A leucine on one of the target's strands, with a tyrosine on either side, marked the middle of the site on this bacterial DUF4926 domain-containing protein. Around it lay a short helix and several acidic side chains. The binder was an antibody Fv, with residues numbered sequentially along each chain. Every structure and binding effect described here was computed, and none was measured.

Target: MQTPASNIEFAICITAEEGGDLEVCKLYQVLPDAEAQEVGCLRVIDESGEDYLYPENHFVIIKLPETVQVQLLAVRP

Starting design: VH: EVQLVESGGGLVQPGGSLRLSCATSGYYFSSTSIHWMRQAPGKGLEWVAGIDASNDETSHNQRFMDRFTISVDKSTSTAYMQMNSLRAEDTAVYYCARILTARGYNIIPEGIVWGQGTLVTVSS VL: DIQMTQSPSSLSASVGDRVTITCRASQDIDDNLNWYQQKPGKAPKLLIYYADKLKSGVPSRFSGSGSGTDYTLTISSLQPEDFATYYCQQFDLLPWTFGQGTKVEIK

The two are predicted to dock like this:
């Protein structure tokens, strides 16, 4: 039985367009979006502060301890 | 659940105007575009116009550009198409559709969702 | 504008038949082609995207092939629910354009 996933996931960007709103090797918040998942995308809050779809293979999804997740969300703008 | 519901169709005389609405729900508005297609009775499909829901960029089929305008109200998650100077040939079922786009990338055609359509009849 | 020419305009077939519908673009559309199924009174339903990719939930008897200007939709063994009108649509260049449709009728 899988434990319930958190409502909020994180990912590290490994591919980014020059001049875009992602930076390689940087951590980003992923919003739950089943439709995005069906089409091979992640819904990511990028450097603009808005959420957008990005190809999922441009990221590595990471599991963070719950305390780290709480700390990261508490300091976000 | 993703839903698109068109409204605003009806009977109108030639030269008249109508505003179609496409109420959307169940999805994030960014990384999407809203498009209108139409289908005359017994005929095929025709793309009319589209709008990027995040930056309000529009595109129009040039044969309708001066008579039809498209907009979006993000606060109500509703797209609109204002149709002016209507002609009998504009009689059709009008569909809205939401298309997914990846930021900086191509459209994602497999993510298309259609509304049910709304009938516009232009007749004297 | 890119013209999409679909053939045949209609066909009659029996359950179990193999059905082939073709679509020709007036210029290379680089596999930016969708196939739709439409039943009376309903919105179009996406079957195939990017010329040969099966939309999730669509039966595997549907397949797409082709490249460049020439594309084909195949139904390997026609079922009763497949009697409908089929449209190709290019999304390479605005305005997006559709074929005139192919009505598949029961024989």

The starting design met the target through VH. In CDR-H1, VH Tyr28, Ser30 and Ser31 ran from the target's Leu31–Asp33 loop across Arg43 to the strand bearing Asp51, Tyr52 and Leu53. In CDR-H3, VH Arg103 lay against target Tyr52 and Tyr54, formed salt bridges with Asp21 and Asp46, and hydrogen-bonded backbone to backbone with Leu53. This design served as the current lead until another improved on it.

Round 1 combined VH S31E, Y105L, I108K and G111V. Ser31 had touched target Tyr52 and hydrogen-bonded to the Leu53 backbone, Tyr105 had met target Pro55 and His58, Ile108 had rested on target Val39, and Gly111 had grazed the same helix. Where these changes were made, predicted affinity fell sharply. The variant could not be placed reliably on the target, so its contacts were unknown and no single change could be blamed.

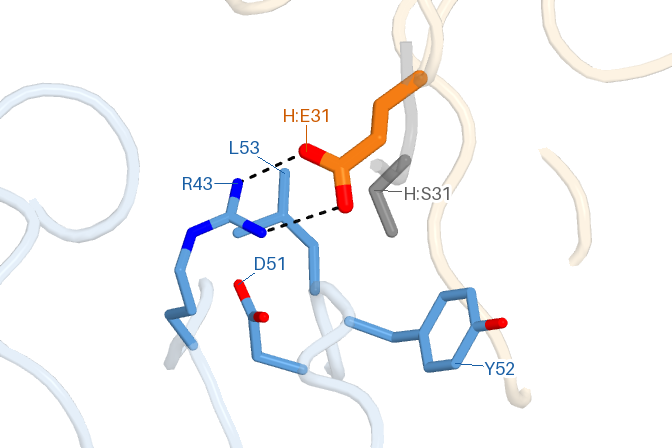
VH S31E near target Arg43, Asp51, Tyr52 and Leu53, with the old side chain gray, the new one orange and target residues blue. Only one of the repeated predictions is pictured each time, with dashes for its possible hydrogen bonds; the discussion ignores those that don't recur across predictions.

Round 2 tried VH S31F, R98H, L100K and G111F. Besides Ser31 and Gly111, these replaced Arg98, which had a salt bridge to target Glu35, and Leu100, which sat among target Glu35, Val39 and Leu53. Adding them was expected to make binding much weaker. Again no dependable pose emerged. Extra bulk, a lost charge pair or a charge in a greasy spot could each have contributed.

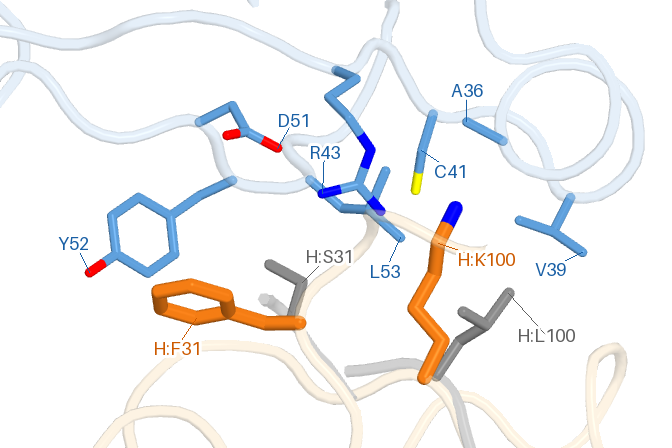
VH L100K and S31F, overlaid on the earlier pose, near target Val39, Arg43, Tyr52 and Leu53.

Round 3 made VH Y105F, removing the hydroxyl from a ring that had touched target Pro55 and hydrogen-bonded to His58. The predicted takeaway was that binding held steady, and the current lead stayed. Phe105 made no lasting contact with the target, which suggested that the tyrosine's contacts had been worth little.

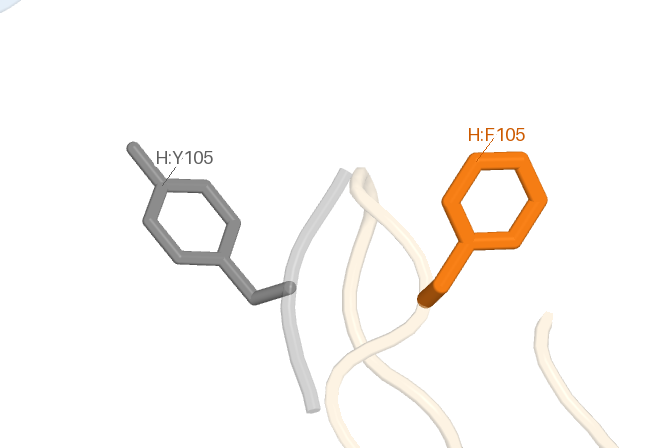
VH Y105F, with the old binder overlaid on the new pose and no target residue close enough to draw.

Round 4 introduced VH S54D in CDR-H2, where the serine had only brushed target Tyr52. With this change, modelled affinity climbed, and the variant became the current lead. Asp54 now rested against Tyr52. It formed no salt bridge, so the gain plausibly came from a somewhat larger side chain reaching the ring.

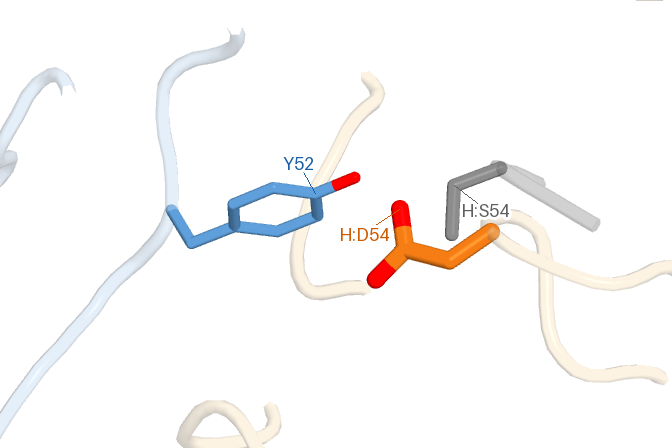
VH S54D beside target Tyr52.

Round 5 tested VH S31R. The serine had sat against target Leu53 and hydrogen-bonded to its backbone. Adding the arginine was predicted to weaken binding, and it was not kept. Arg31 found a salt bridge with target Glu50, a hydrogen bond to the Asp51 backbone and contact with Tyr52, to which VH Arg103 also gained a hydrogen bond. However, position 31 let go of Leu53, and VH Ser30 lost its bonds to target Arg43 and the Asp51 backbone. The long side chain apparently disturbed a close fit worth more than the new charge pair.

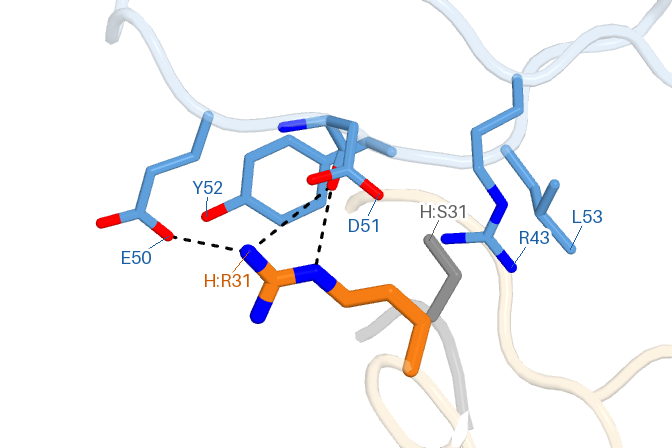
VH S31R among target Arg43, Glu50, Asp51, Tyr52 and Leu53.

Round 6 brought together VH S30N, S31F, A102V and I108V. Ser30 had hydrogen-bonded to target Arg43 and Asp51, Ser31 had held the Leu53 backbone, Ala102 had skimmed Leu53, and Ile108 had touched Val39. The computed takeaway was that binding deteriorated badly. Val102 reached target Pro55 and Val108 kept Val39, but Asn30 made only glancing contact, Phe31 traded Leu53 for Tyr52, and VH Asp54 lost that ring. The vanished serine hydrogen bonds were a likely cause, though the changes were not separated.

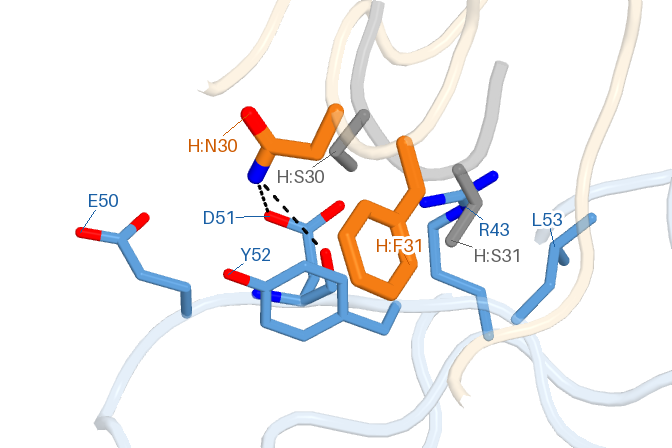
VH S30N and S31F near target Arg43, Glu50, Asp51, Tyr52 and Leu53.

Round 7 made VH Y28I. The tyrosine had lain against target Asp33 and Arg43 and hydrogen-bonded to the Pro32 backbone. Where isoleucine took its place, predicted affinity was preserved, and the current lead was unchanged. Ile28 gave up the hydrogen bond but still covered Asp33 and Arg43, so that coverage seemed to matter more than the hydroxyl.

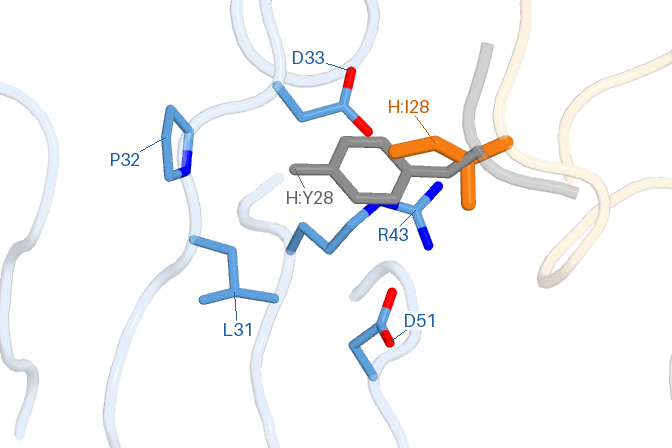
VH Y28I near target Leu31, Pro32, Asp33 and Arg43.

Round 8 took VH L100K alone, replacing the leucine that touched target Glu35, Val39 and Leu53. Adding the lysine was expected to make binding weaker, and it was dropped. Lys100 kept Leu53 and formed a salt bridge with Glu35, but it lost Val39 and brought its positive charge close to target Arg43. Repulsion and poorer hydrophobic contact probably outweighed the bridge.

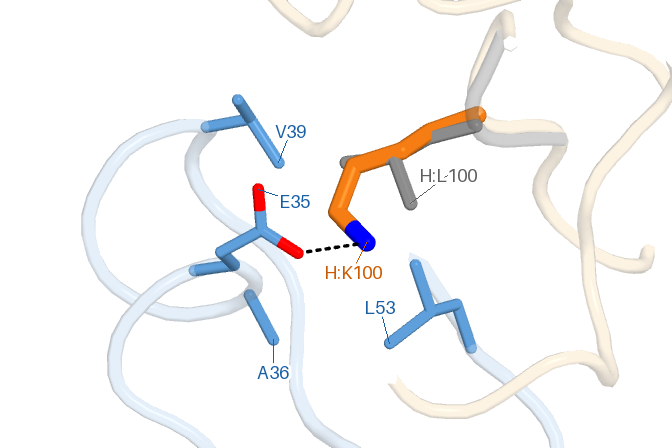
VH L100K among target Glu35, Ala36, Val39 and Leu53.

Round 9 tested VH A102L, at an alanine that had scarcely reached target Leu53. The takeaway from the prediction was that binding improved, making this the current lead. Leu102 settled against target Tyr54 and Pro55. Their rings offered a nonpolar surface that the methyl group of alanine had presumably been too short to cover.

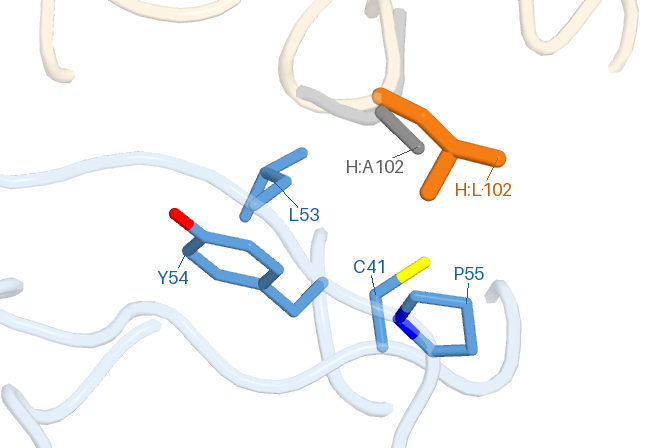
VH A102L near target Cys41, Leu53, Tyr54 and Pro55.

Round 10 combined VH S30P, D54V, R98K and L102I. Ser30 had bonded to target Arg43 and Asp51, Asp54 had touched Tyr52, Arg98 had paired with Glu35, and Leu102 had covered Tyr54 and Pro55. With these changes, computed affinity dropped steeply. Val54 and Lys98 kept their partners, and VH Leu100 gained contact with Glu35, but Ile102 held only Pro55. Pro30 had no stable contact, and VH Tyr28 came away from the target's Leu31–Asp33 loop. Proline has neither a hydroxyl nor a backbone NH, making it the main suspect, although it was not tested alone.

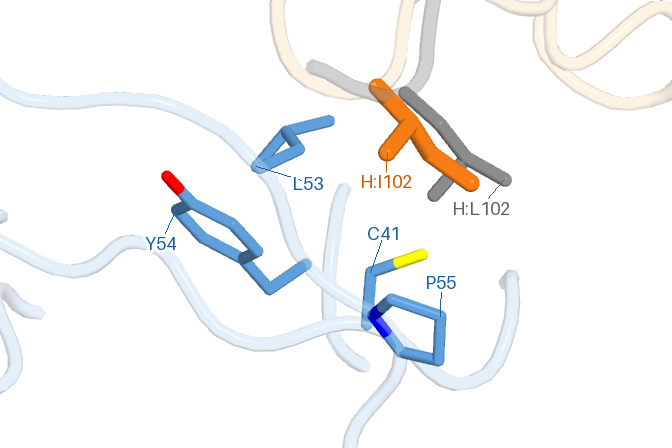
VH L102I near target Cys41, Leu53, Tyr54 and Pro55.

Round 11 made VH Y105G, N106T and E110N together with VL D30S. In the current lead, only Glu110 among these had consistently touched the target, at Val39. Adding the set was predicted to tighten binding, and it became the current lead. Asn110 stayed on Val39, the other changed residues remained clear of the target, and VH Leu100 regained target Glu35. These contacts explained little. Shedding negative charge near an acidic target may have helped, as may a shift in CDR-H3, but no change could be credited individually.

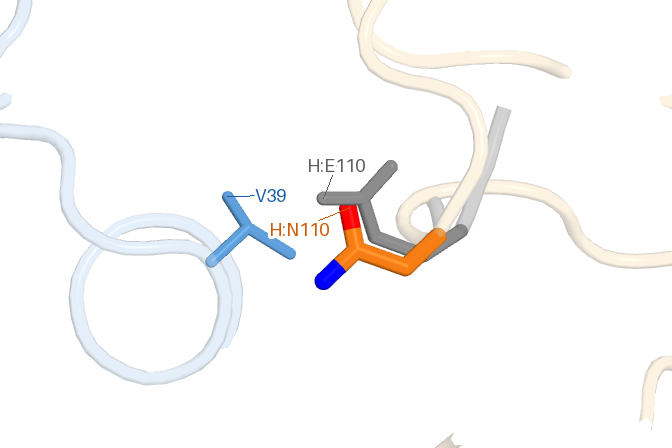
VH E110N beside target Val39.

Round 12 tried VH L100Y, again at the leucine among target Glu35, Val39 and Leu53. The modelled takeaway was that binding deteriorated severely, so leucine stayed. Tyr100 kept those neighbors and added a hydrogen bond to Glu35, while VH Ile108 gained target Cys41. The contacts did not account for the loss. One possibility was that a large ring with a polar tip fitted poorly between helix and strand.

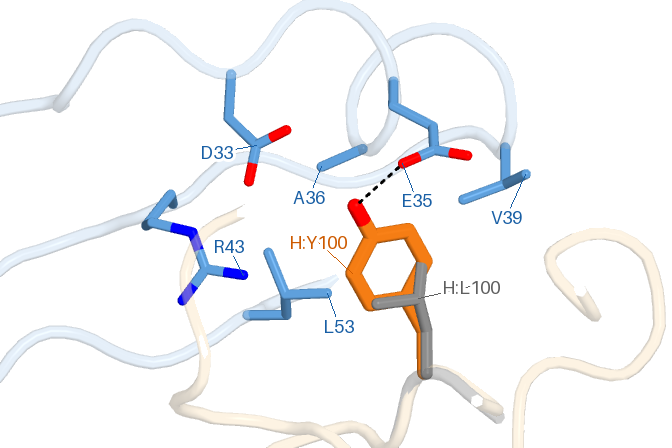
VH L100Y among target Asp33, Glu35, Ala36, Val39, Arg43 and Leu53.

Round 13 made VH T101I, where the threonine had only grazed target Leu53. With isoleucine there, affinity was predicted to be preserved, and the current lead stood. Ile101 came no closer, so its greater hydrophobicity seemingly had little to act on.

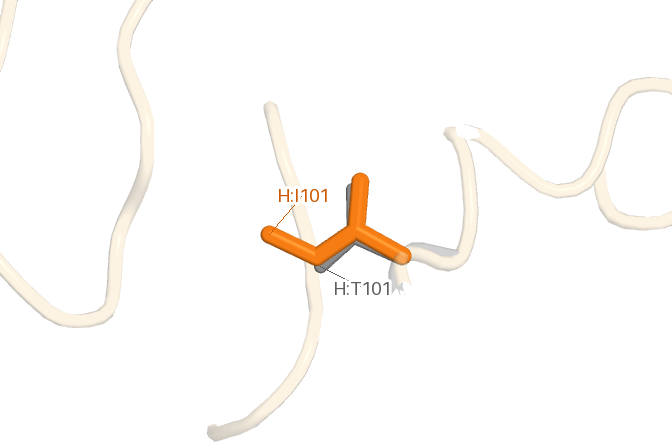
VH T101I, with no target residue near enough to show.

Round 14 tested VL N32Y, at a CDR-L1 position without lasting target contact. Adding the tyrosine was expected to make binding no different, and it was not adopted. The ring did not engage the target either. VH Ser31 picked up contact with target Tyr52, to no evident benefit.

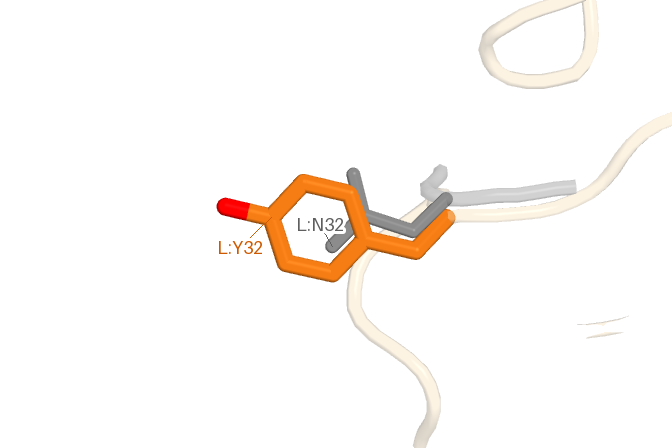
VL N32Y, with no target residue within drawing range.

Round 15 introduced VH A53V, at a CDR-H2 alanine that had not held on to the target. The predicted takeaway was that binding held steady, leaving the current lead in place. Val53 likewise found no partner, despite sitting next to VH Asp54, and VH Ser31 again touched target Tyr52.

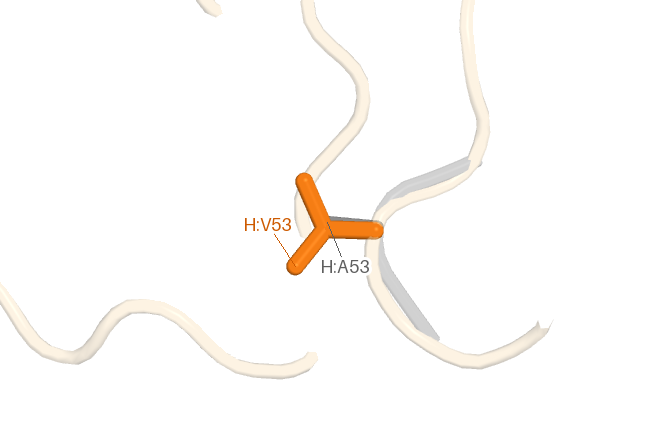
VH A53V, with no target residue close enough to appear.

Round 16 made VH Y27M, replacing a tyrosine that had lightly brushed target Glu35. Where methionine was used, computed affinity stayed about the same, and the change was not kept. Met27 made no persistent contact, suggesting that the original one had contributed little.

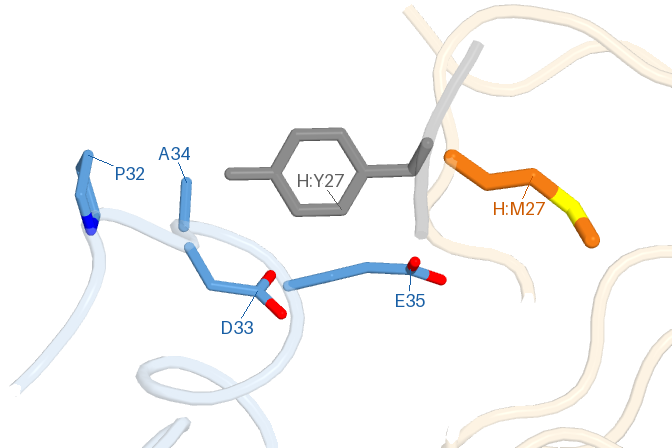
VH Y27M near target Pro32, Asp33, Ala34 and Glu35.

The best design was the one from round 11, carrying VH S54D, A102L, Y105G, N106T and E110N and VL D30S. It was predicted to bind far better than the start, and its interface was modelled with confidence.

Final design: VH: EVQLVESGGGLVQPGGSLRLSCATSGYYFSSTSIHWMRQAPGKGLEWVAGIDADNDETSHNQRFMDRFTISVDKSTSTAYMQMNSLRAEDTAVYYCARILTLRGGTIIPNGIVWGQGTLVTVSS VL: DIQMTQSPSSLSASVGDRVTITCRASQDISDNLNWYQQKPGKAPKLLIYYADKLKSGVPSRFSGSGSGTDYTLTISSLQPEDFATYYCQQFDLLPWTFGQGTKVEIK

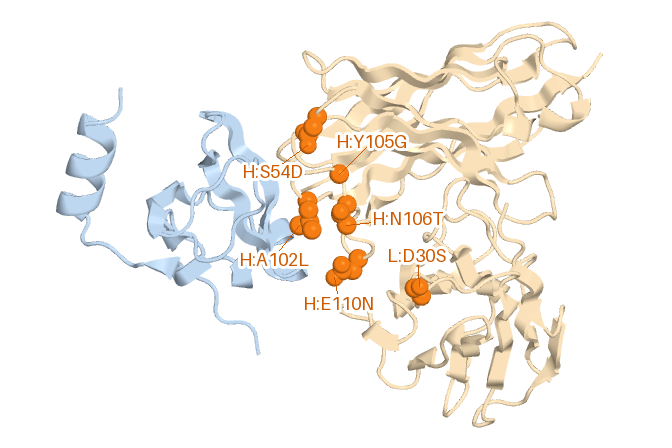
The final complex, with the target pale blue, the binder pale orange and side chains that differ from the start as orange spheres.

Overall, the predictions favored a close fit along the target's Asp51–Pro55 stretch. Small serines at VH 30 and 31 supplied hydrogen bonds to target Arg43, Asp51 and the Leu53 backbone, and every variant that replaced either fared worse. Leucine suited VH 100, between target Val39 and Leu53, and VH 102, over Tyr54 and Pro55. Aspartate at VH 54 did better than serine against target Tyr52, and either tyrosine or isoleucine served at VH 28. VH Arg98 and Arg103 met the target's Glu35, Asp21 and Asp46, although Arg98 was changed only in combinations and Arg103 never was. The models also favored the combination that neutralized VH 110 and VL 30 and altered VH 105 and 106, while single changes at the fringe made little difference. They disfavored larger residues or proline at VH 30 and 31, lysine or tyrosine at VH 100, and new salt bridges gained at the expense of the existing fit.